Q: The target is a bacterial DUF5678 domain-containing protein.

Target sequence: MTDKKRFLEKNSILIKEFDRYVLEHPAFANKIPDNALVVMHLEGDDEFNNWAKETAQSVAEKDNPIVYVTITELKPVRSRIEKLKLELAA

Starting nanobody: EVQLVESGGGLVQPGRSLTLSCAASGFTFDTSLAGWYRQAPGKQRELVAAILGDNTRYIDSVRGRFTISRDNAKNSIYLQMNSLRPEDTALYYCARRGETIDDYLMYRYWGQGTQVTVSS

Predicted complex (target, then binder):
């Protein structure tokens, strides 16, 4: 997997987590400037953070304020299965 | 390109209802966070209602009066506004978390807005 593909996949994961966070914290959405480039950073991942910053700077237009959202902690991934049933096929 | 078009605003008396519509092109609402915002004169734009998949959220001042919904067949979101009050007077914007295939970063996209005026 190329570094670019790996970074895009990570960015997509973090964006989805950010969408869920904003849904749960609607007042936070008001803090994001109009026309902003929202750049996801993950504390502790310098390689990804540098890629995200450089990408944002290369595509930003003069009316796009750049806003960094740094995630300082993610909860561990857990199964969402609440109940299941196992059946052997006949 | 992503394009959002709001409609359904107007001048209404207090206590009446309006339905706002937002049609999207260039993306689908069902995979990303979308919402309705409003901006009254001299105030900052504020989120009113948000939808992500089947989950909805509202600010307290509109809970029980406003309902956000999504119609995937029409690629549209709606805001049903009941029991309108003068303080609901604002320019209402449909917004979506944005992305493009050629860009690796997200934008927040806005439509042009639709005016809602609630007065006697």
């Amino acid at each position: 997997m190329t570094d670019k593909k790996r970074f895009l996949e990570k960015n997509s994961i973090l964006i989805k987590e950010f969408d869920r966070y904003v849904l749960e914290h609607p007042a936070f959405a008001n803090k994001i400037p109009d026309n902003a480039l929202v750049v996801m950073h993950l504390e502790g991942d310098d390689e990804f953070n540098n890629w995200a910053k450089e990408t944002a700077q290369s595509v930003a237009e003069k009316d796009n304020p750049i806003v960094y959202v740094t995630i300082t902690e993610l909860k561990p991934v857990r199964s969402r299965i609440e109940k299941l049933k196992l059946e052997l096929a006949a | 390109e992503v394009q959002l078009v709001e409609s359904g605003g107007g001048l209404v008396q207090p206590g009446r209802s309006l339905t706002l519509s937002c049609a999207a092109s260039g993306f689908t609402f069902d995979t990303s966070l979308a919402g309705w915002y409003r901006q009254a004169p001299g105030k900052q734009r504020e989120l009113v209602a948000a939808i992500l998949g089947d989950n909805t959220r509202y600010i307290d001042s509109v809970r029980g009066r406003f309902t956000i919904s999504r119609d995937n067949a029409k690629n549209s979101i709606y805001l049903q506004m009941n029991s309108l009050r003068p303080e609901d007077t604002a320019l209402y914007y449909c917004a979506r978390r944005g992305e493009t295939i050629d860009d690796y970063l997200m934008y927040r996209y806005w439509g042009q807005g639709t005016q809602v005026t609630v007065s006697s």

A: All structures and binding effects here are computed, and would need experiments to confirm them.

Q: Numbering sequentially along each chain, are I51V, Y104W and L105M worth making in the binder?

A: Not for binding; little change is expected, so the parent sequence stays. In CDR3, W104 trades a backbone hydrogen bond with target N11 for packing against target W51, T55 and A56. Positions 51 and 105 remain marginal contacts.

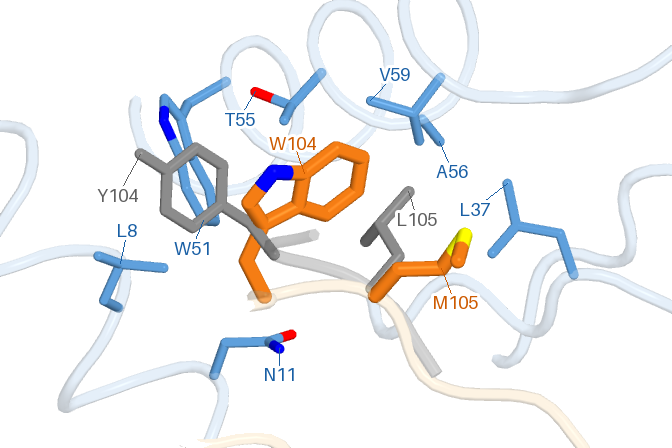
Y104W and L105M, old side chains gray and new orange, with target N11, L37, W51 and T55 in blue. Throughout, dashed lines are the polar contacts of just the one model drawn; the text follows the consensus of the predictions, so the two can differ.

Q: Is binding gained or reduced with L33N, R97K and Y104D?

A: Reduced, in the prediction. L33 in CDR1 lies against target V22 and L23, while R97 in CDR3 forms a salt bridge with target D19. Added polarity may spoil hydrophobic packing, but the mutant cannot be placed reliably.

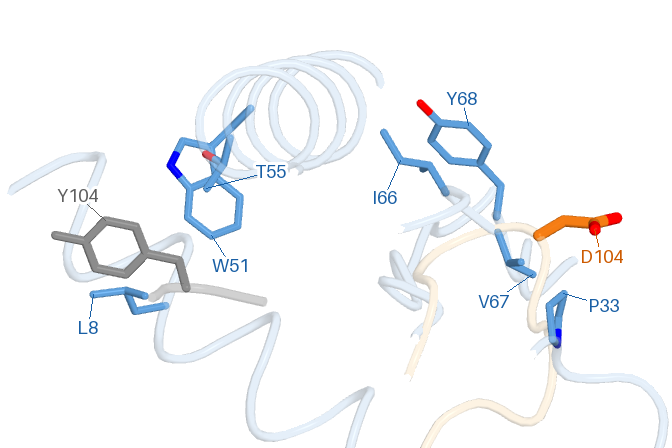
Y104D overlaid on the parent's pose, near target L8, W51 and T55.

Q: Could I51Q, R97H and D103T weaken the interaction?

A: Unlikely; they are predicted to strengthen it, and this becomes the parent sequence. H97 hydrogen-bonds to target D19 in place of the salt bridge, while Q51 and T103 only graze the target. Binder E99 and Y107 gain packing against target I15 and N64, respectively. No single mutation can take the credit.

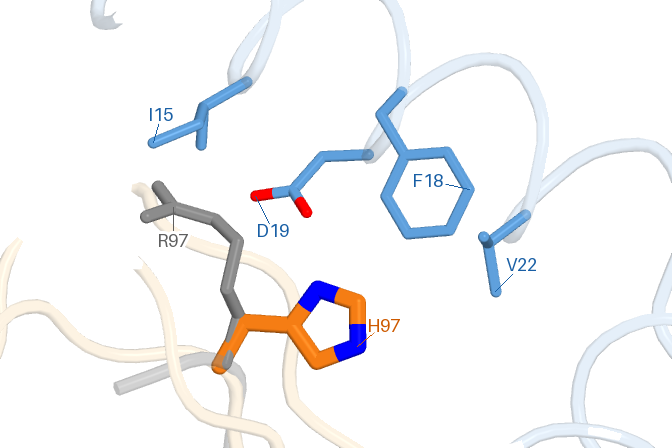
R97H with target I15, F18, D19 and V22.

Q: What about L105K and M106V? Worth it?

A: Probably not; binding is predicted to fall. In the parent's CDR3, L105 rests against target L37, T55 and A56, and M106 against target I15, F18 and V38. A charge and a shorter side chain may fit these largely nonpolar surfaces poorly, though the new pose is uncertain.

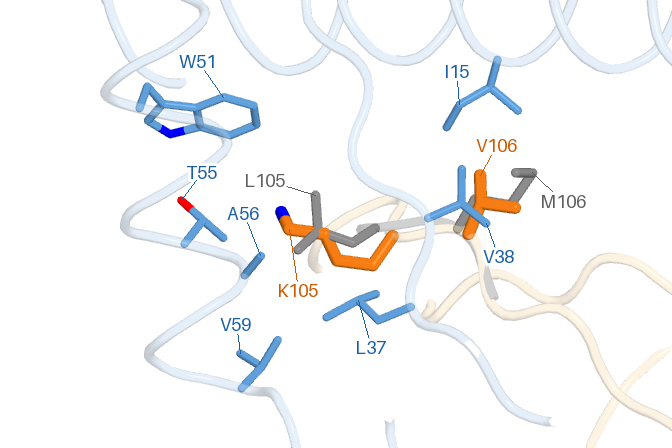
L105K and M106V with target I15, L37, V38 and T55.

Q: Is binding gained or reduced with M106P and Y107F?

A: Greatly reduced, by prediction, with no dependable pose. M106 pairs its backbone with target V38, and Y107 contacts target L37 and N64. Proline lacks an amide hydrogen and phenylalanine lacks tyrosine's hydroxyl, so this combination may unsettle that arrangement.

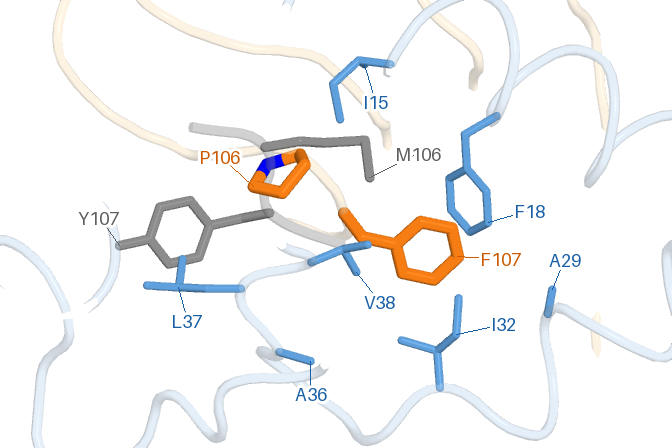
M106P and Y107F with target F18, L37 and V38.

Q: Could R57Y and M106G weaken the interaction?

A: Yes, a large loss is expected. R57 in CDR2 lies against target L23 and P26. Glycine removes the side chain reaching target I15, F18 and V38, a plausible cost, but the new contacts are unresolved.

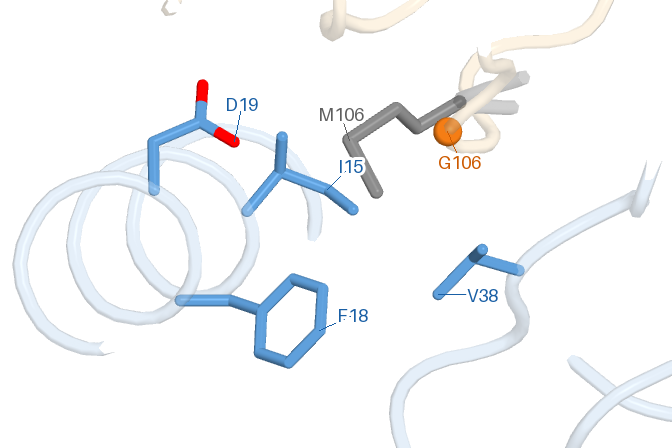
M106G with target I15, F18 and V38.

Q: Are L52K and M106D worth trying?

A: Probably not; predicted binding falls sharply. L52 in CDR2 contacts target D19, R20 and L23. Both mutations put charges where hydrophobic side chains pack, which may be costly, although no trustworthy pose emerges.

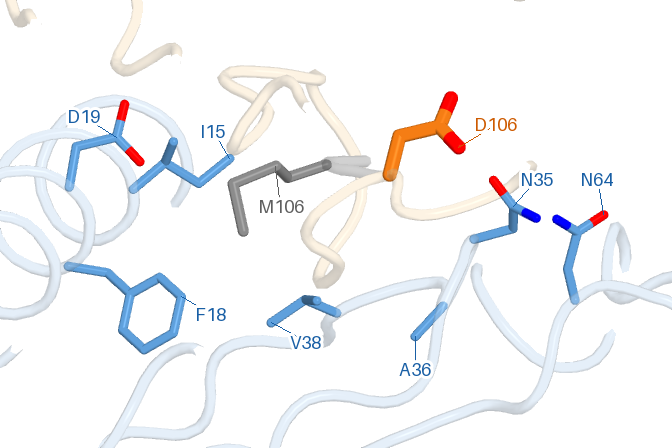
M106D overlaid on the parent's pose, near target I15, F18 and D19.

Q: Is binding gained or reduced with L52E, Y104T and Y107K?

A: Reduced, as modelled. E52 gains a salt bridge with target R20 but leaves target L23. T104 keeps the backbone bond to target N11 but loses target L8, and K107 only brushes the surface. Binder R108 also loses its backbone pairing with target N35. The added bridge apparently cannot offset these losses.

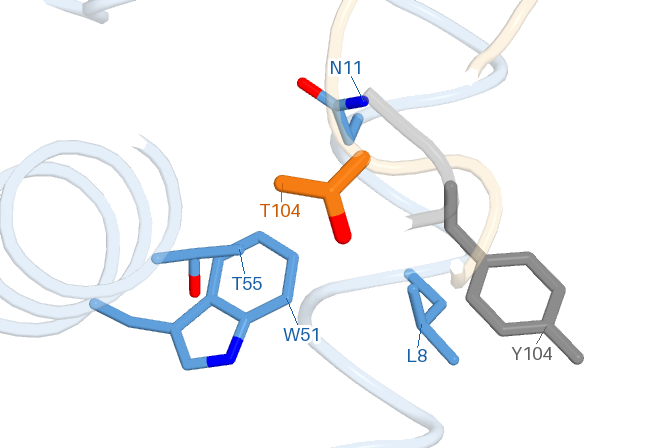
Y104T with target L8, N11, W51 and T55.

Q: Could L33Y and Y107L weaken the interaction?

A: Yes, weakening is predicted. Y33 keeps target V22 and L23 but loses leucine's packing and backbone bond with target D19. L107 retains target L37 but not N64, and binder E99 leaves target I15.

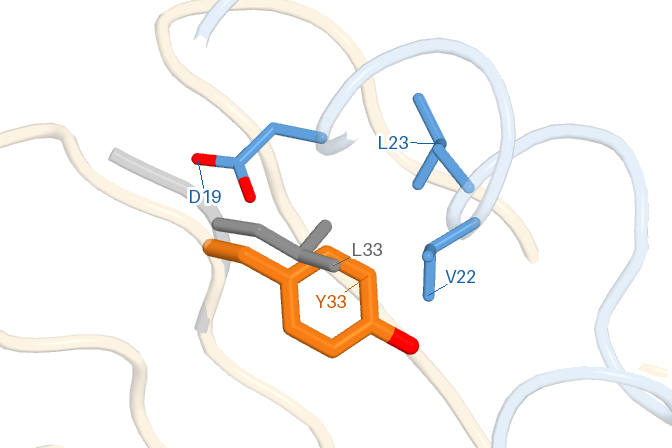
L33Y with target D19, V22 and L23.

Q: Would A50F and M106V be worthwhile?

A: Probably not; a steep drop in binding is predicted. A50 in CDR2 just reaches target L23, so phenylalanine might crowd it, while valine may fall short of methionine's hydrophobic partners. Without a reliable pose, both explanations are tentative.

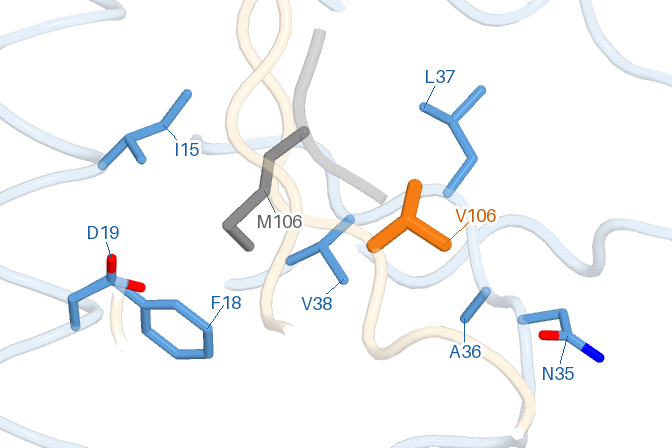
M106V overlaid on the parent's pose, near target I15, F18 and V38.

Q: Is binding gained or reduced with R57W and R108K?

A: Reduced, according to the prediction. W57 keeps target P26 but loses target L23. In CDR3, K108 preserves arginine's contacts with target I32, N35 and A36 and adds a hydrogen bond to target A29's backbone. The lost packing may matter more.

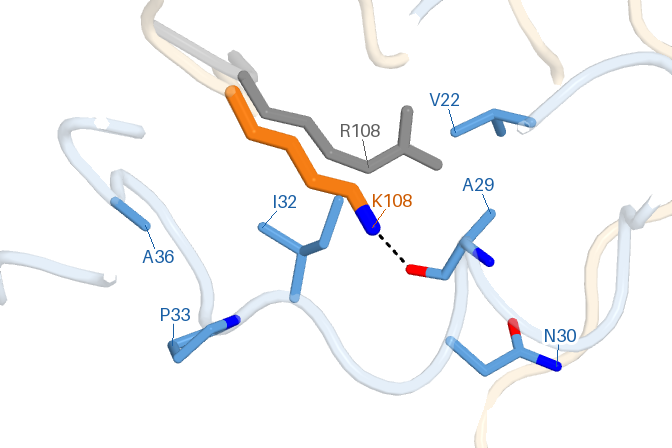
R108K with target A29, I32 and A36.

Q: Could H97G and Y104F weaken the interaction?

A: Yes, and the predicted loss is large. Glycine removes the side chain bonding to target D19 and may loosen CDR3. F104 drops the hydroxyl from a residue packed against target L8. How the mutant sits is unclear.

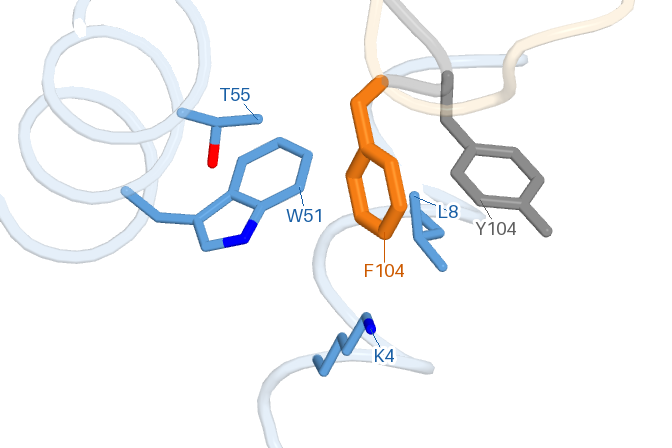
Y104F with target K4, L8, W51 and T55.

Q: How about L52I and L105I? Worth it?

A: Probably not; binding is predicted to fall steeply. L52 meets the target helix carrying D19 and L23, and L105 meets target L37, T55 and A56. Isoleucine is similarly hydrophobic but branches nearer the backbone, suggesting that shape matters, though no firm pose confirms this.

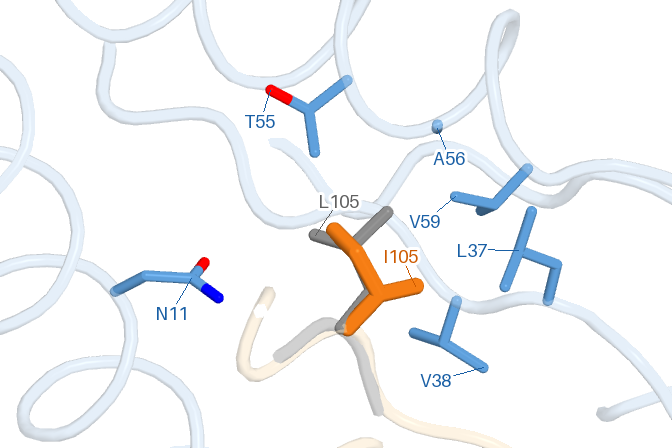
L105I with target L37, T55, A56 and V59.

Q: Is binding gained or reduced with H97R and M106P?

A: Gained, by prediction, making this the parent sequence. R97 restores the salt bridge with target D19, and the pose shifts. P106 packs against target N35, giving up methionine's contacts and the backbone pairing with target V38. Binder Y104 exchanges its bond to target N11 for packing against target V39, A52 and T55. Proline fares badly alongside Y107F, so its effect seems to depend on the surrounding sequence.

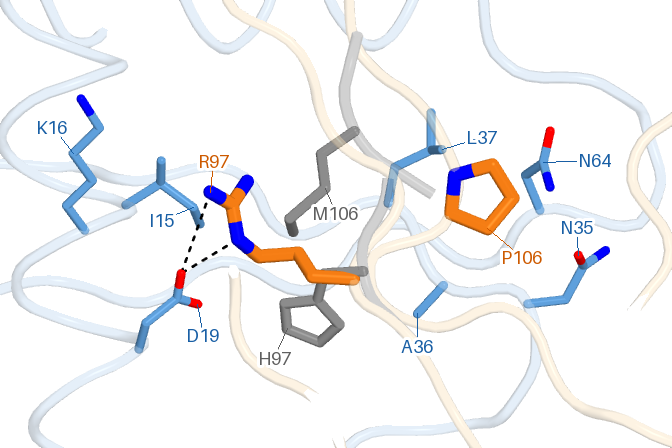
H97R and M106P, with the old binder overlaid on the new pose, near target D19 and N35.

Q: Could R57N and I101P weaken the interaction?

A: Unlikely; stronger binding is expected, and both join the parent sequence. The shorter N57 keeps packing against target L23 and adds a hydrogen bond to its backbone. P101 in CDR3, like isoleucine, hardly meets target L8. Binder R97 gains target I15, while framework R45 loses its salt bridge with target D34. Either mutation could be responsible.

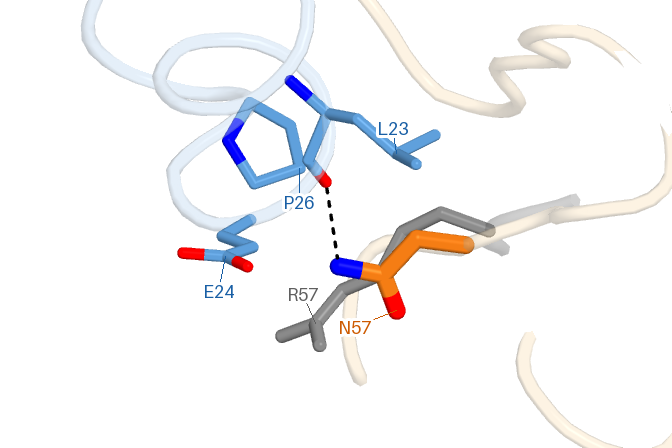
R57N with target L23, E24 and P26.

Q: Are T103Y and R108I worth making?

A: Probably not; much weaker binding is predicted. Y103 adds packing against target T55 and V59. I108 still touches target I32 but cannot make arginine's hydrogen bonds to the target backbone at A29 and I32, plausibly the greater cost. Framework L47 also loses target A29 and N30.

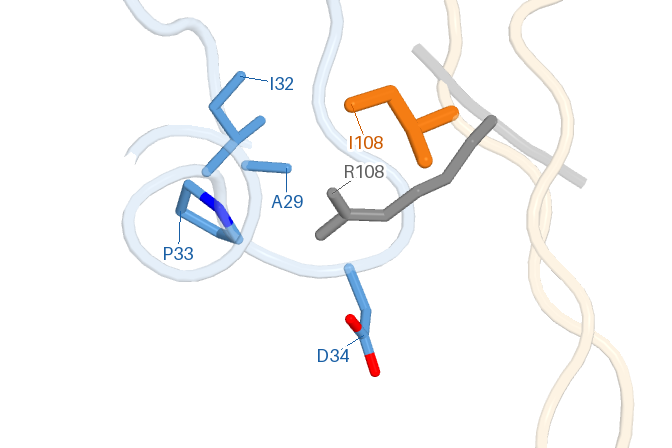
R108I with target A29, I32, P33 and D34.

Q: Is binding gained or reduced with L33Y and Y107V?

A: Reduced, as computed, and the pose shifts. Y33 keeps leucine's partners. The parent's Y107 nestles against target F18, I32 and V38 and pairs backbones with target A36, whereas V107 meets only target N35 and L37. Valine may be too small for that hydrophobic patch.

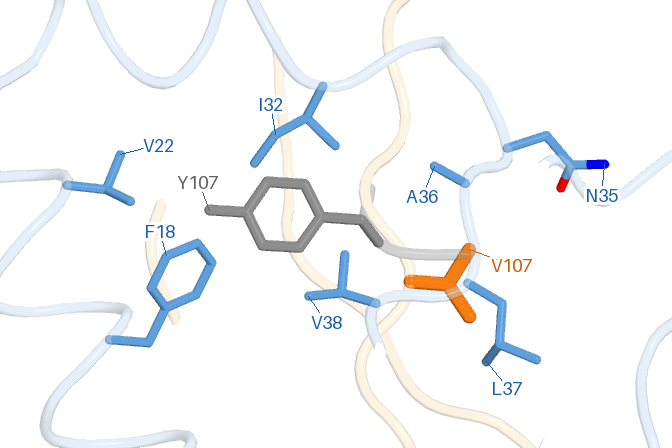
Y107V with target F18, I32, N35, L37 and V38.

Q: Which design ranks highest overall?

A: The one carrying I51Q, R57N, I101P, D103T and M106P. Its predicted binding is far better than the start's, and its interface is modelled confidently.

Sequence: EVQLVESGGGLVQPGRSLTLSCAASGFTFDTSLAGWYRQAPGKQRELVAAQLGDNTNYIDSVRGRFTISRDNAKNSIYLQMNSLRPEDTALYYCARRGETPDTYLPYRYWGQGTQVTVSS

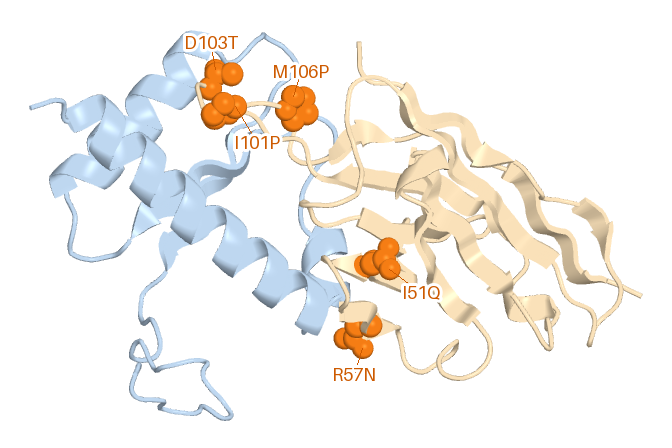
The final complex, target pale blue and binder pale orange, with side chains differing from the start as orange spheres.

Q: What does this target want from a binder?

A: Along the target helix bearing D19 and L23, the predictions favor leucines at binder positions 33 and 52, a salt-bridging arginine at 97 and a compact hydrogen-bonding asparagine at 57. Further along CDR3, they favor tyrosines at 104 and 107 for hydrophobic packing, proline at 106 in the company of R97 and Y107, and arginine at 108 to bond with the target backbone. Framework Y37, L47 and W110 complete the interface.

They disfavor combinations that put charges at packing positions, shrink Y107, swap L52 and L105 for isoleucine, or remove the polar side chains at 97 or 108. Because every mutant combines mutations, these preferences for individual positions remain inferences.